Side-chain swaps in a minibinder against DR_A0161

The target was the uncharacterized protein DR_A0161 from Deinococcus radiodurans.

Target sequence: MSAGSLGGRSRLDEQLERMTADFLSMQDTLAGQLRALQAAFAQGDTSVREEVERLDRDIDAANARIEGEALHLLARQSPVAHDLKLTLLILQSTPDLERAGDYAKHVARRLSALRAGTAGHPSEFAQALALLLQMATTLRAASSPMNAALAHEVRALDDQVDALYDRAVEQVLAGRPDAALADTLEASHAWRAAERLGDHLVNVAQRTERLLARPAPSDAPA

Starting binder sequence: GLSPEQKRRKKIVDEVLAQLVQIAREDLEDGPPVDPEEFVLDYLEGLPLGSFTEDEIQELIDRAAVEVEKIKKELQ

Folding the sequences together gives this model.
Amino acid sequence: MSAGSLGGRSRLDEQLERMTADFLSMQDTLAGQLRALQAAFAQGDTSVREEVERLDRDIDAANARIEGEALHLLARQSPVAHDLKLTLLILQSTPDLERAGDYAKHVARRLSALRAGTAGHPSEFAQALALLLQMATTLRAASSPMNAALAHEVRALDDQVDALYDRAVEQVLAGRPDAALADTLEASHAWRAAERLGDHLVNVAQRTERLLARPAPSDAPA
Amino acid sequence: GLSPEQKRRKKIVDEVLAQLVQIAREDLEDGPPVDPEEFVLDYLEGLPLGSFTEDEIQELIDRAAVEVEKIKKELQ
């Protein structure tokens, strides 16, 4: 196939579109997990675990497709410049999205502990879930077309998640009677899973910002 | 024997270990390899470490690493 073909799309463009569609699908699925958690947490419904786990399997499948697509693209199409950077951004980011899905499963498994009376700080955790969903949807909007300002906003939202986490961990552990240690540890882990989920979204946002940065001087013509 | 406070601390350490083992199994079943020492240290970072002595922390690291290796063998 020739790059000089008039009116046609190159094989490289088609492969990049498929990789990008799978990458966006992972983000849409992650947002779906967070919406399900938010709704289940608000309703006191602990049956959401199966839905979140099914969606995580969809994320894993998309990750596997992207690895195969990227290998074929790199081996057969020799992408350069922006196309190479986009391919690498996607490949480096899919592990972060996969881990974000894993952390959503960890939260789902612990919703009961988060809602239990004197553990978990339910109103603060509801705020954390809302912020994580906003981070995921903002990241999605920053990914097609790529947008550095929206990617930067994901980092600002994570600062709010981190602040909630710091307050919640201090309060959860300071105020619990010994009889509730297991519930306290479950709640603490759910809070850590939420904070870790946010960190992985930030990693993807930071790569998006770097992709859109100016080329290094060694890449510029003399 | 252990004093009543020492028995209470041992129970707390055992319960934390049970939680670590459950989480490690979940993570290892999900896919990527887990460095047992890194995994344990990462989990302990999220706990209120001011409530645990250095000896208790080292015990958790040592016991959790053993359990992670057992889980890896089970999943093969």

Every structure and outcome here was computed rather than measured, with effects on binding inferred by scoring the interfaces of predicted complexes.

Variant 1. Swapping Y to H at position 43, in binder helix 2, lowered predicted affinity. Y43 had only grazed target H189 and R192, yet with histidine the binder could not be placed reliably. Histidine is smaller and more polar than tyrosine, but such light contacts did not explain the loss. The starting design remained the template, the best design so far and the basis for the next swap.

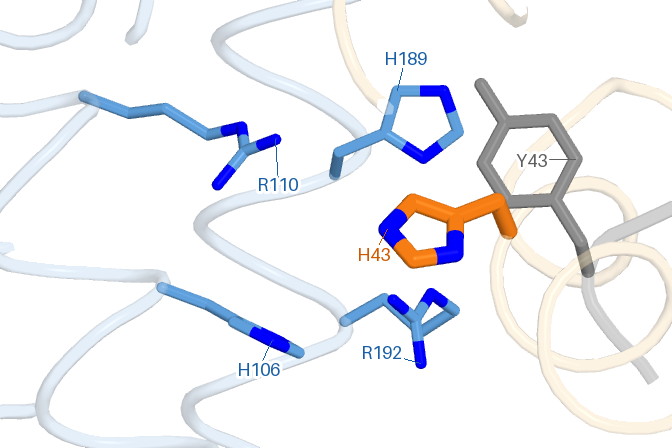
Y to H at binder position 43, with the old side chain in gray, the new one in orange and target H106, R110, H189 and R192 in blue. Throughout, dashed lines are the polar contacts of just the one model drawn; the text counts only contacts that most of the models share.

Variant 2. G to V at position 46, also in helix 2, left the score about level. The backbone of G46 had formed a hydrogen bond with target S188. Valine adds a branched side chain and restricts the backbone, but the modelled complex was too uncertain to show whether that bond survived. The swap was not kept.

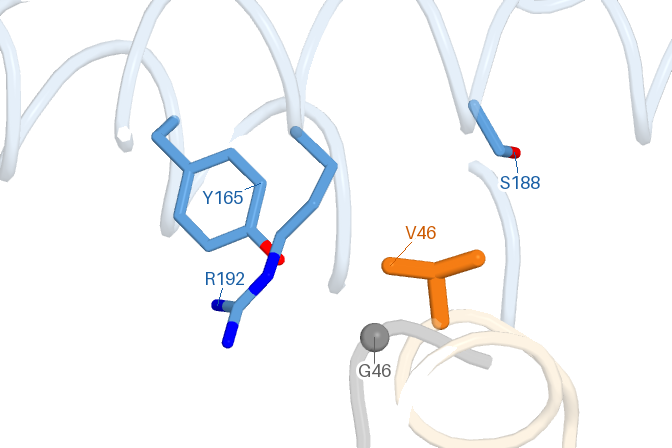
G to V at binder position 46, with target Y165, S188 and R192.

Variant 3. With G to Q at position 46, the design was slightly superior by the score. The backbone bond to target S188 gave way to light contacts with target Y165, V169 and R192, and binder Q19 lost its hydrogen bond to target E186. The reach of glutamine may have just outweighed those losses. This variant became the template.

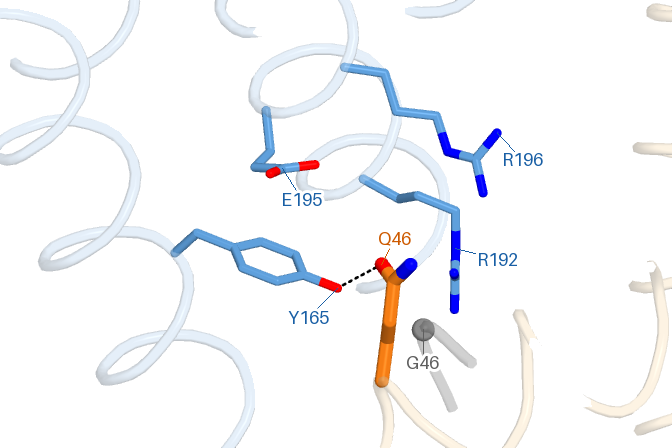
G to Q at binder position 46, with target Y165, R192, E195 and R196.

Variant 4. The swap of Y to M at position 43 underperformed in silico. In the template, the tyrosine lay at the edge of contact with target L185 and R192, while the methionine variant had no dependable binding arrangement. A flexible, nonpolar side chain may have been a poor neighbour for the arginine, though the evidence was thin. Y43 stayed.

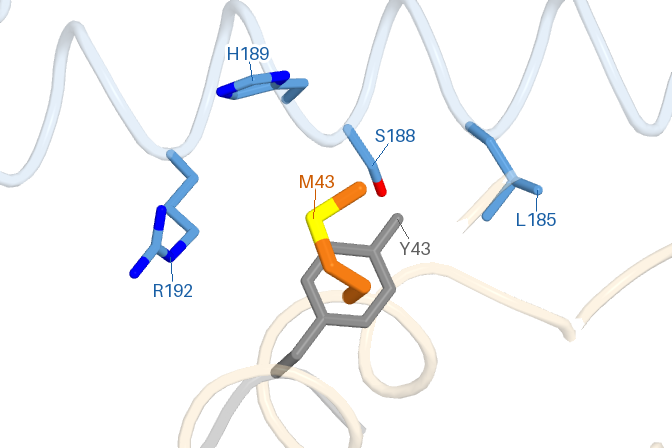
Y to M at binder position 43, with target L185, S188, H189 and R192.

Variant 5. Q to E at position 22 in helix 1 came together with Y to D at position 43, and predicted affinity fell. Q22 had brushed target R110, and Y43 had brushed target L185 and R192. Acids near arginines might look attractive, but salt bridges also need suitable reach and orientation, and no trustworthy complex emerged. Neither swap could be blamed alone, and both were dropped.

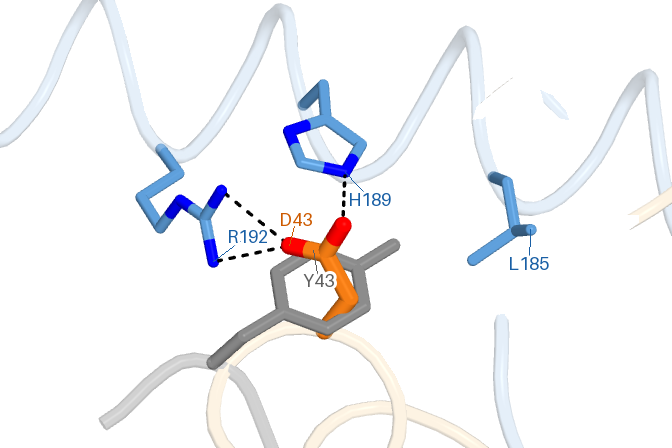
Y to D at binder position 43, with target L185, H189 and R192.

Variant 6. Q to R at position 19, in helix 1, made no real difference to the score. Q19 had rested against target L185, and arginine reached target A182 as well. The binder shifted, bringing its V16 onto target L181 and its I23 onto target L185, but binder E26 lost its salt bridge to target R109 and its packing against target H106. Gains and losses appeared to cancel, and the template stood.

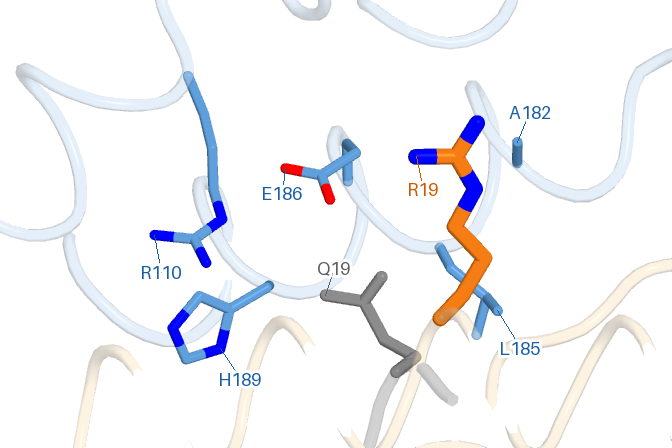
Q to R at binder position 19, with target R110, A182, L185, E186 and H189.

Variant 7. After D to K at position 30, in helix 1, predicted affinity fell steeply. D30 had sat against the like-charged target D102, so a positive residue might have seemed a natural fit. However, it had also made a salt bridge with target K105 and a hydrogen bond with target H106. With lysine, the binder found no settled position, plausibly because it gave up those interactions and faced repulsion from K105. D30 was retained.

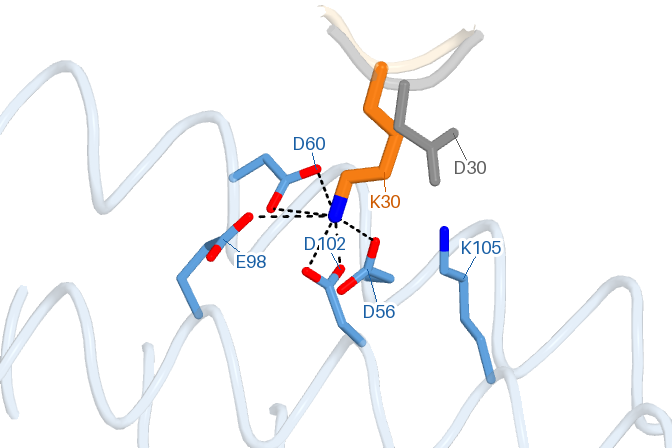
D to K at binder position 30, with the old binder laid onto the new pose and target D56, D60, E98, D102 and K105 drawn.

Variant 8. D to N at position 27, in helix 1, performed on a par with the template in silico. The aspartate had skimmed target H106, and asparagine made similarly faint contact with target R99 and H106. Binder P48 gained packing against target V172 and S188, while binder E26 and D30 lost contacts with H106 and binder P32 came off R99. The charge at this peripheral position seemed dispensable, but the swap was not adopted.

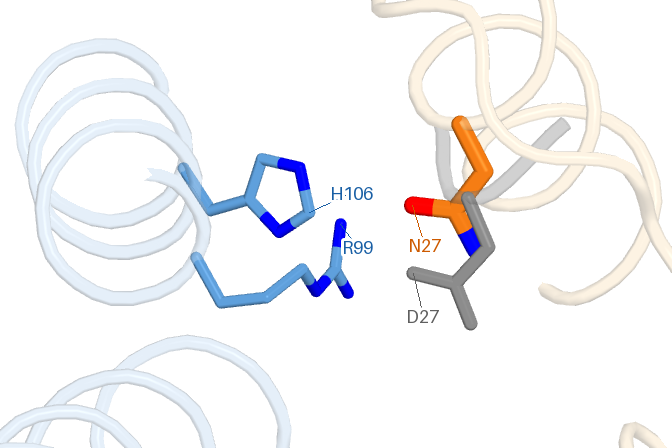
D to N at binder position 27, with target R99 and H106.

Variant 9. Y to E at position 43 left predicted affinity essentially unchanged. Glutamate replaced the faint contacts of tyrosine with a salt bridge to target R192. The binder also moved: its V16 and Q19 gained contact with target A182, but Q19 left target L185, and its E26 and D30 lost packing against target H106 and D102, respectively. The rearrangement may have cost what the salt bridge supplied. The template kept tyrosine.

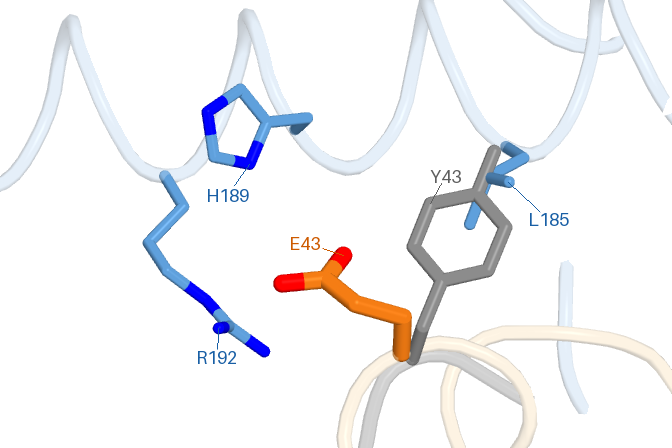
Y to E at binder position 43, with the old binder overlaid on the new pose beside target L185, H189 and R192.

Variant 10. The score hardly moved with R to N at position 8, in helix 1. Neither side chain held a lasting contact with the target, which fitted the neutral result. Binder Q19 picked up a hydrogen bond to target E186 and binder P48 met target V172, but these distant changes brought no net benefit. The swap was set aside.

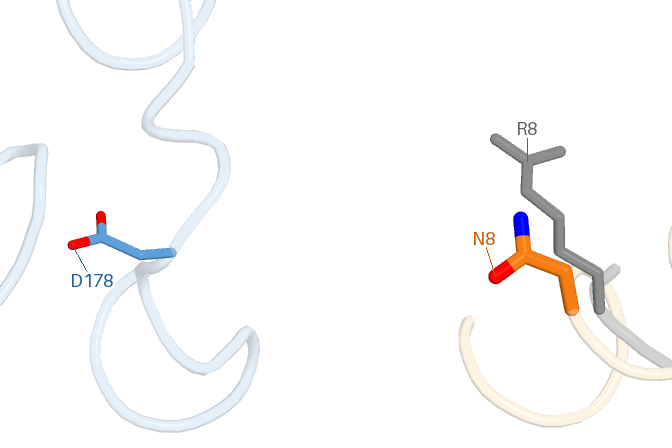
R to N at binder position 8, with target D178.

Variant 11. Combining Q to W at position 19 with E to K at position 26, both in helix 1, gave a design far inferior by the score. Q19 had leaned on target L185, while E26 had lain against target H106 and R109 and formed salt bridges with target R109 and R110. The new complex could not be modelled with confidence. Lysine facing arginines was a likely problem, but the bulk of tryptophan could also have interfered. Both swaps were discarded.

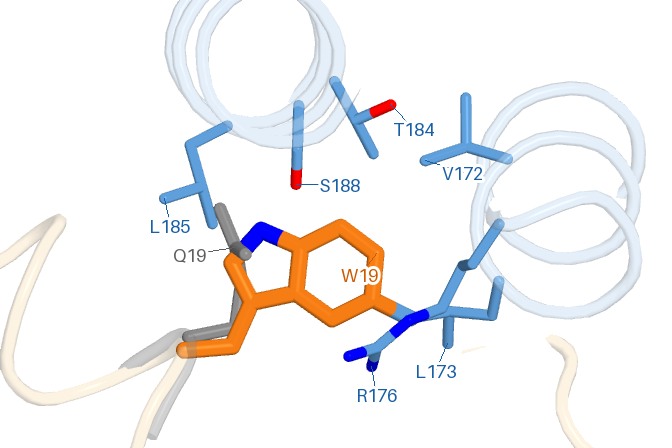
Q to W at binder position 19, with the old binder laid onto the new pose and target V172, L173, R176, T184, L185 and S188 drawn.

Variant 12. L to V at position 49, in the loop after helix 2, underperformed the template in silico. L49 had no persistent contact with the target, yet valine left the binder's placement uncertain. The interface contacts did not explain this, although leucine may have supported the shape of the loop carrying binder L47 and P48. Leucine was kept.

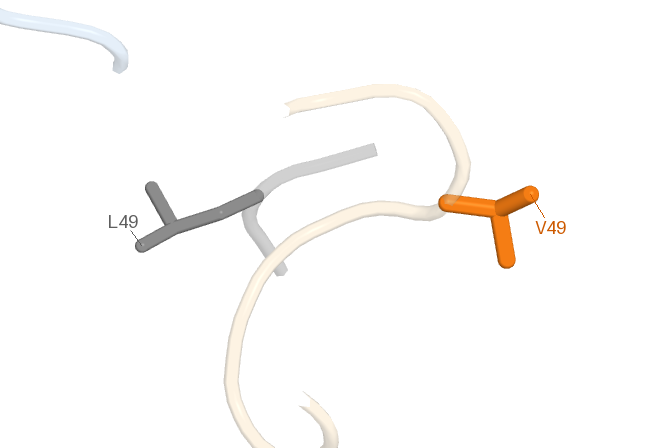
L to V at binder position 49, with the old binder overlaid on the new pose.

Variant 13. Q to V at position 19 was paired with Q to G at position 46, and predicted affinity rose. Where Q19 had rested on target L185, valine nestled among target A182, L185 and E186. The restored glycine lightly touched target V172, L173 and R192. As the binder shifted, its V16 met target L181, its L20 met target L185 and its Y43 formed a hydrogen bond with target H189, although its P48 left target L173. Both swaps entered the template. This now differed from the start only by V19, suggesting that a compact hydrophobic residue suited that stretch of target helix.

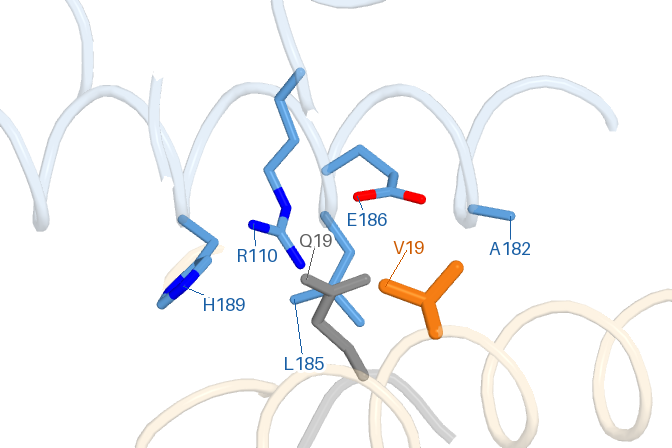
Q to V at binder position 19, with target R110, A182, L185, E186 and H189.

Variant 14. I to H at position 23 and D to H at position 30, both in helix 1, made a design that was probably inferior by the score. The binder adopted a different pose. I23 had lain against target H189, whereas H23 met target R109 and hydrogen-bonded to target R110 and E186. H30 kept no stable contact, giving up those of D30 with target D102 and H106. The new hydrogen bonds apparently did not compensate, though the swaps could not be judged separately. Neither was kept.

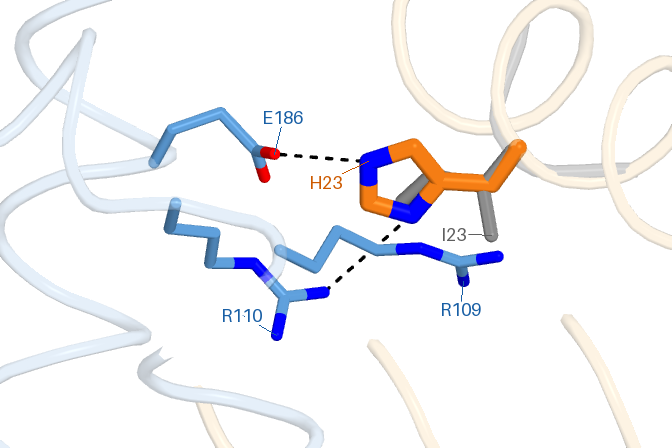
I to H at binder position 23, with the old binder laid onto the new pose beside target R109, R110 and E186.

Variant 15. D to N at position 30 underperformed by a wide margin in silico. Asparagine is about the size of aspartate and removes the charge repulsion with target D102. Yet where D30 had pressed against that residue and hydrogen-bonded to target H106, the N30 variant gave no reliable complex. Together with the lysine result, this suggested that the negative charge itself mattered, perhaps because target K105 lay nearby. The template was unchanged.

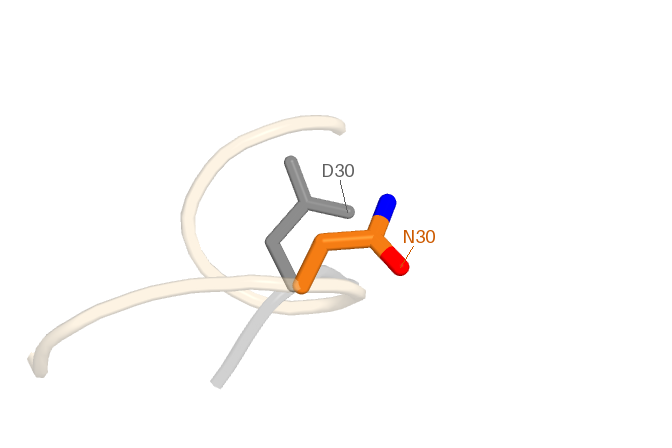
D to N at binder position 30, with the old binder overlaid on the new pose.

Variant 16. With P to Q at position 32, in the loop after helix 1, predicted affinity rose sharply. Proline had made no consistent target contact in this template, whereas glutamine settled against target R99. Its longer polar side chain may have extended the interface, and removing proline may have let the loop adjust. The new contact alone did not clearly account for so large a gain. Q32 was carried forward.

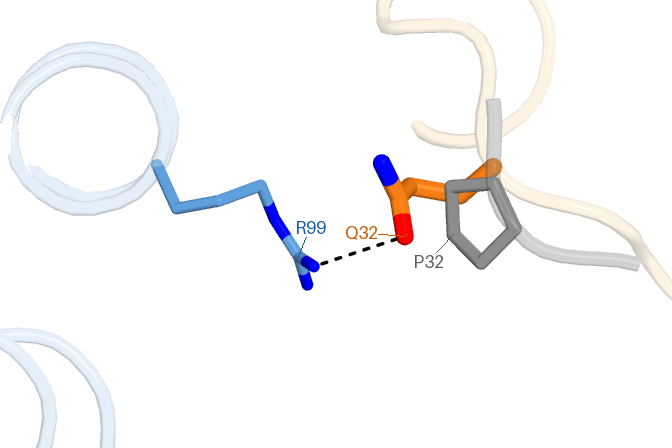
P to Q at binder position 32, with target R99.

Variant 17. Y to E at position 43, now alongside V19, Q32 and G46, far outperformed the template in silico. Tyrosine had lain across target L185, H189 and R192, with a hydrogen bond to H189. Glutamate also bonded to H189 and added a salt bridge with R192. Binder E26 gained a hydrogen bond to target H106, the binder's G46 backbone bonded to target S188, and binder L47 reached target L181, while binder D42 lost its backbone bond to R192. The same swap had been neutral in variant 9, so its value appeared to depend on how the rest of the binder was seated. E43 joined the template.

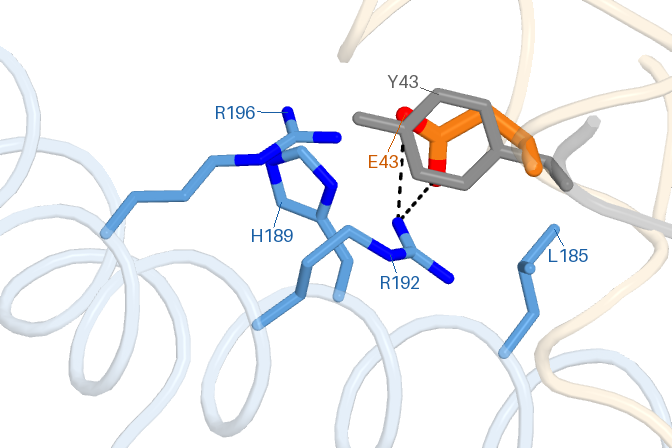
Y to E at binder position 43, with target L185, H189, R192 and R196.

Variant 18. A to L at position 64, in helix 3, was about equal to the template by the score. Neither residue engaged the target in any sustained way. Elsewhere, binder D27 and D42 gained hydrogen bonds to target H106 and R192, respectively, while binder Q32 came off target R99 and binder L47 off target L181. Extra hydrophobic bulk away from the interface seemed to offer nothing, and alanine stayed.

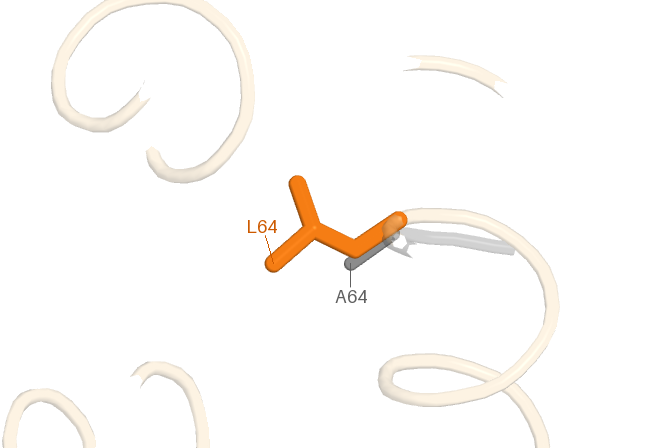
A to L at binder position 64.

The best design overall was variant 17, which was far superior to the start by the score and had a confidently predicted interface. It carried Q to V at position 19, P to Q at position 32 and Y to E at position 43, with position 46 back at its original glycine.

Final binder sequence: GLSPEQKRRKKIVDEVLAVLVQIAREDLEDGQPVDPEEFVLDELEGLPLGSFTEDEIQELIDRAAVEVEKIKKELQ

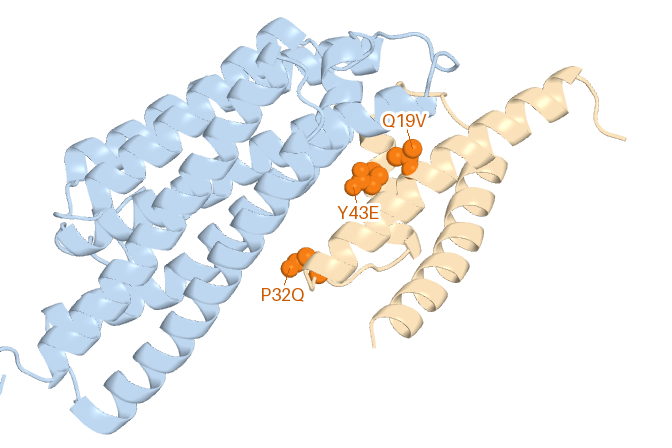
The whole final complex, with the target in pale blue, the binder in pale orange and the side chains that differ from the start as orange spheres.

Against this target, the predictions favored a hydrophobic patch flanked by well-placed acids. In the final model, binder I12, V16, V19 and L20 covered the target surface around L181, A182 and L185, and binder I23 rested on target H189. At position 19, compact valine was preferred to long polar side chains. Binder L47, S51 and F52 closed around target L181, and binder P48 met target V172 and the target loop from G175 to P177. Glycine sufficed at binder position 46, where the backbone bonded to target S188.

For the target's basic residues, the predictions favored acidic partners: binder E26 for target H106, R109 and R110, binder D30 for target K105 and H106, and binder E43 for target H189 and R192. The case for E26 rested on its contacts and a combined swap, and E43 helped only in the template carrying V19, Q32 and G46. Beside target R99, glutamine was strongly preferred to proline at binder position 32.

The predictions argued against neutralizing or reversing the charge of binder D30, despite its closeness to target D102. They also disfavored histidine or methionine at binder position 43, valine at position 49, and the combinations of W19 with K26, E22 with D43 and probably H23 with H30. The swaps tried at binder positions 8, 27 and 64, at or beyond the edge of the interface, left predicted affinity about where it was.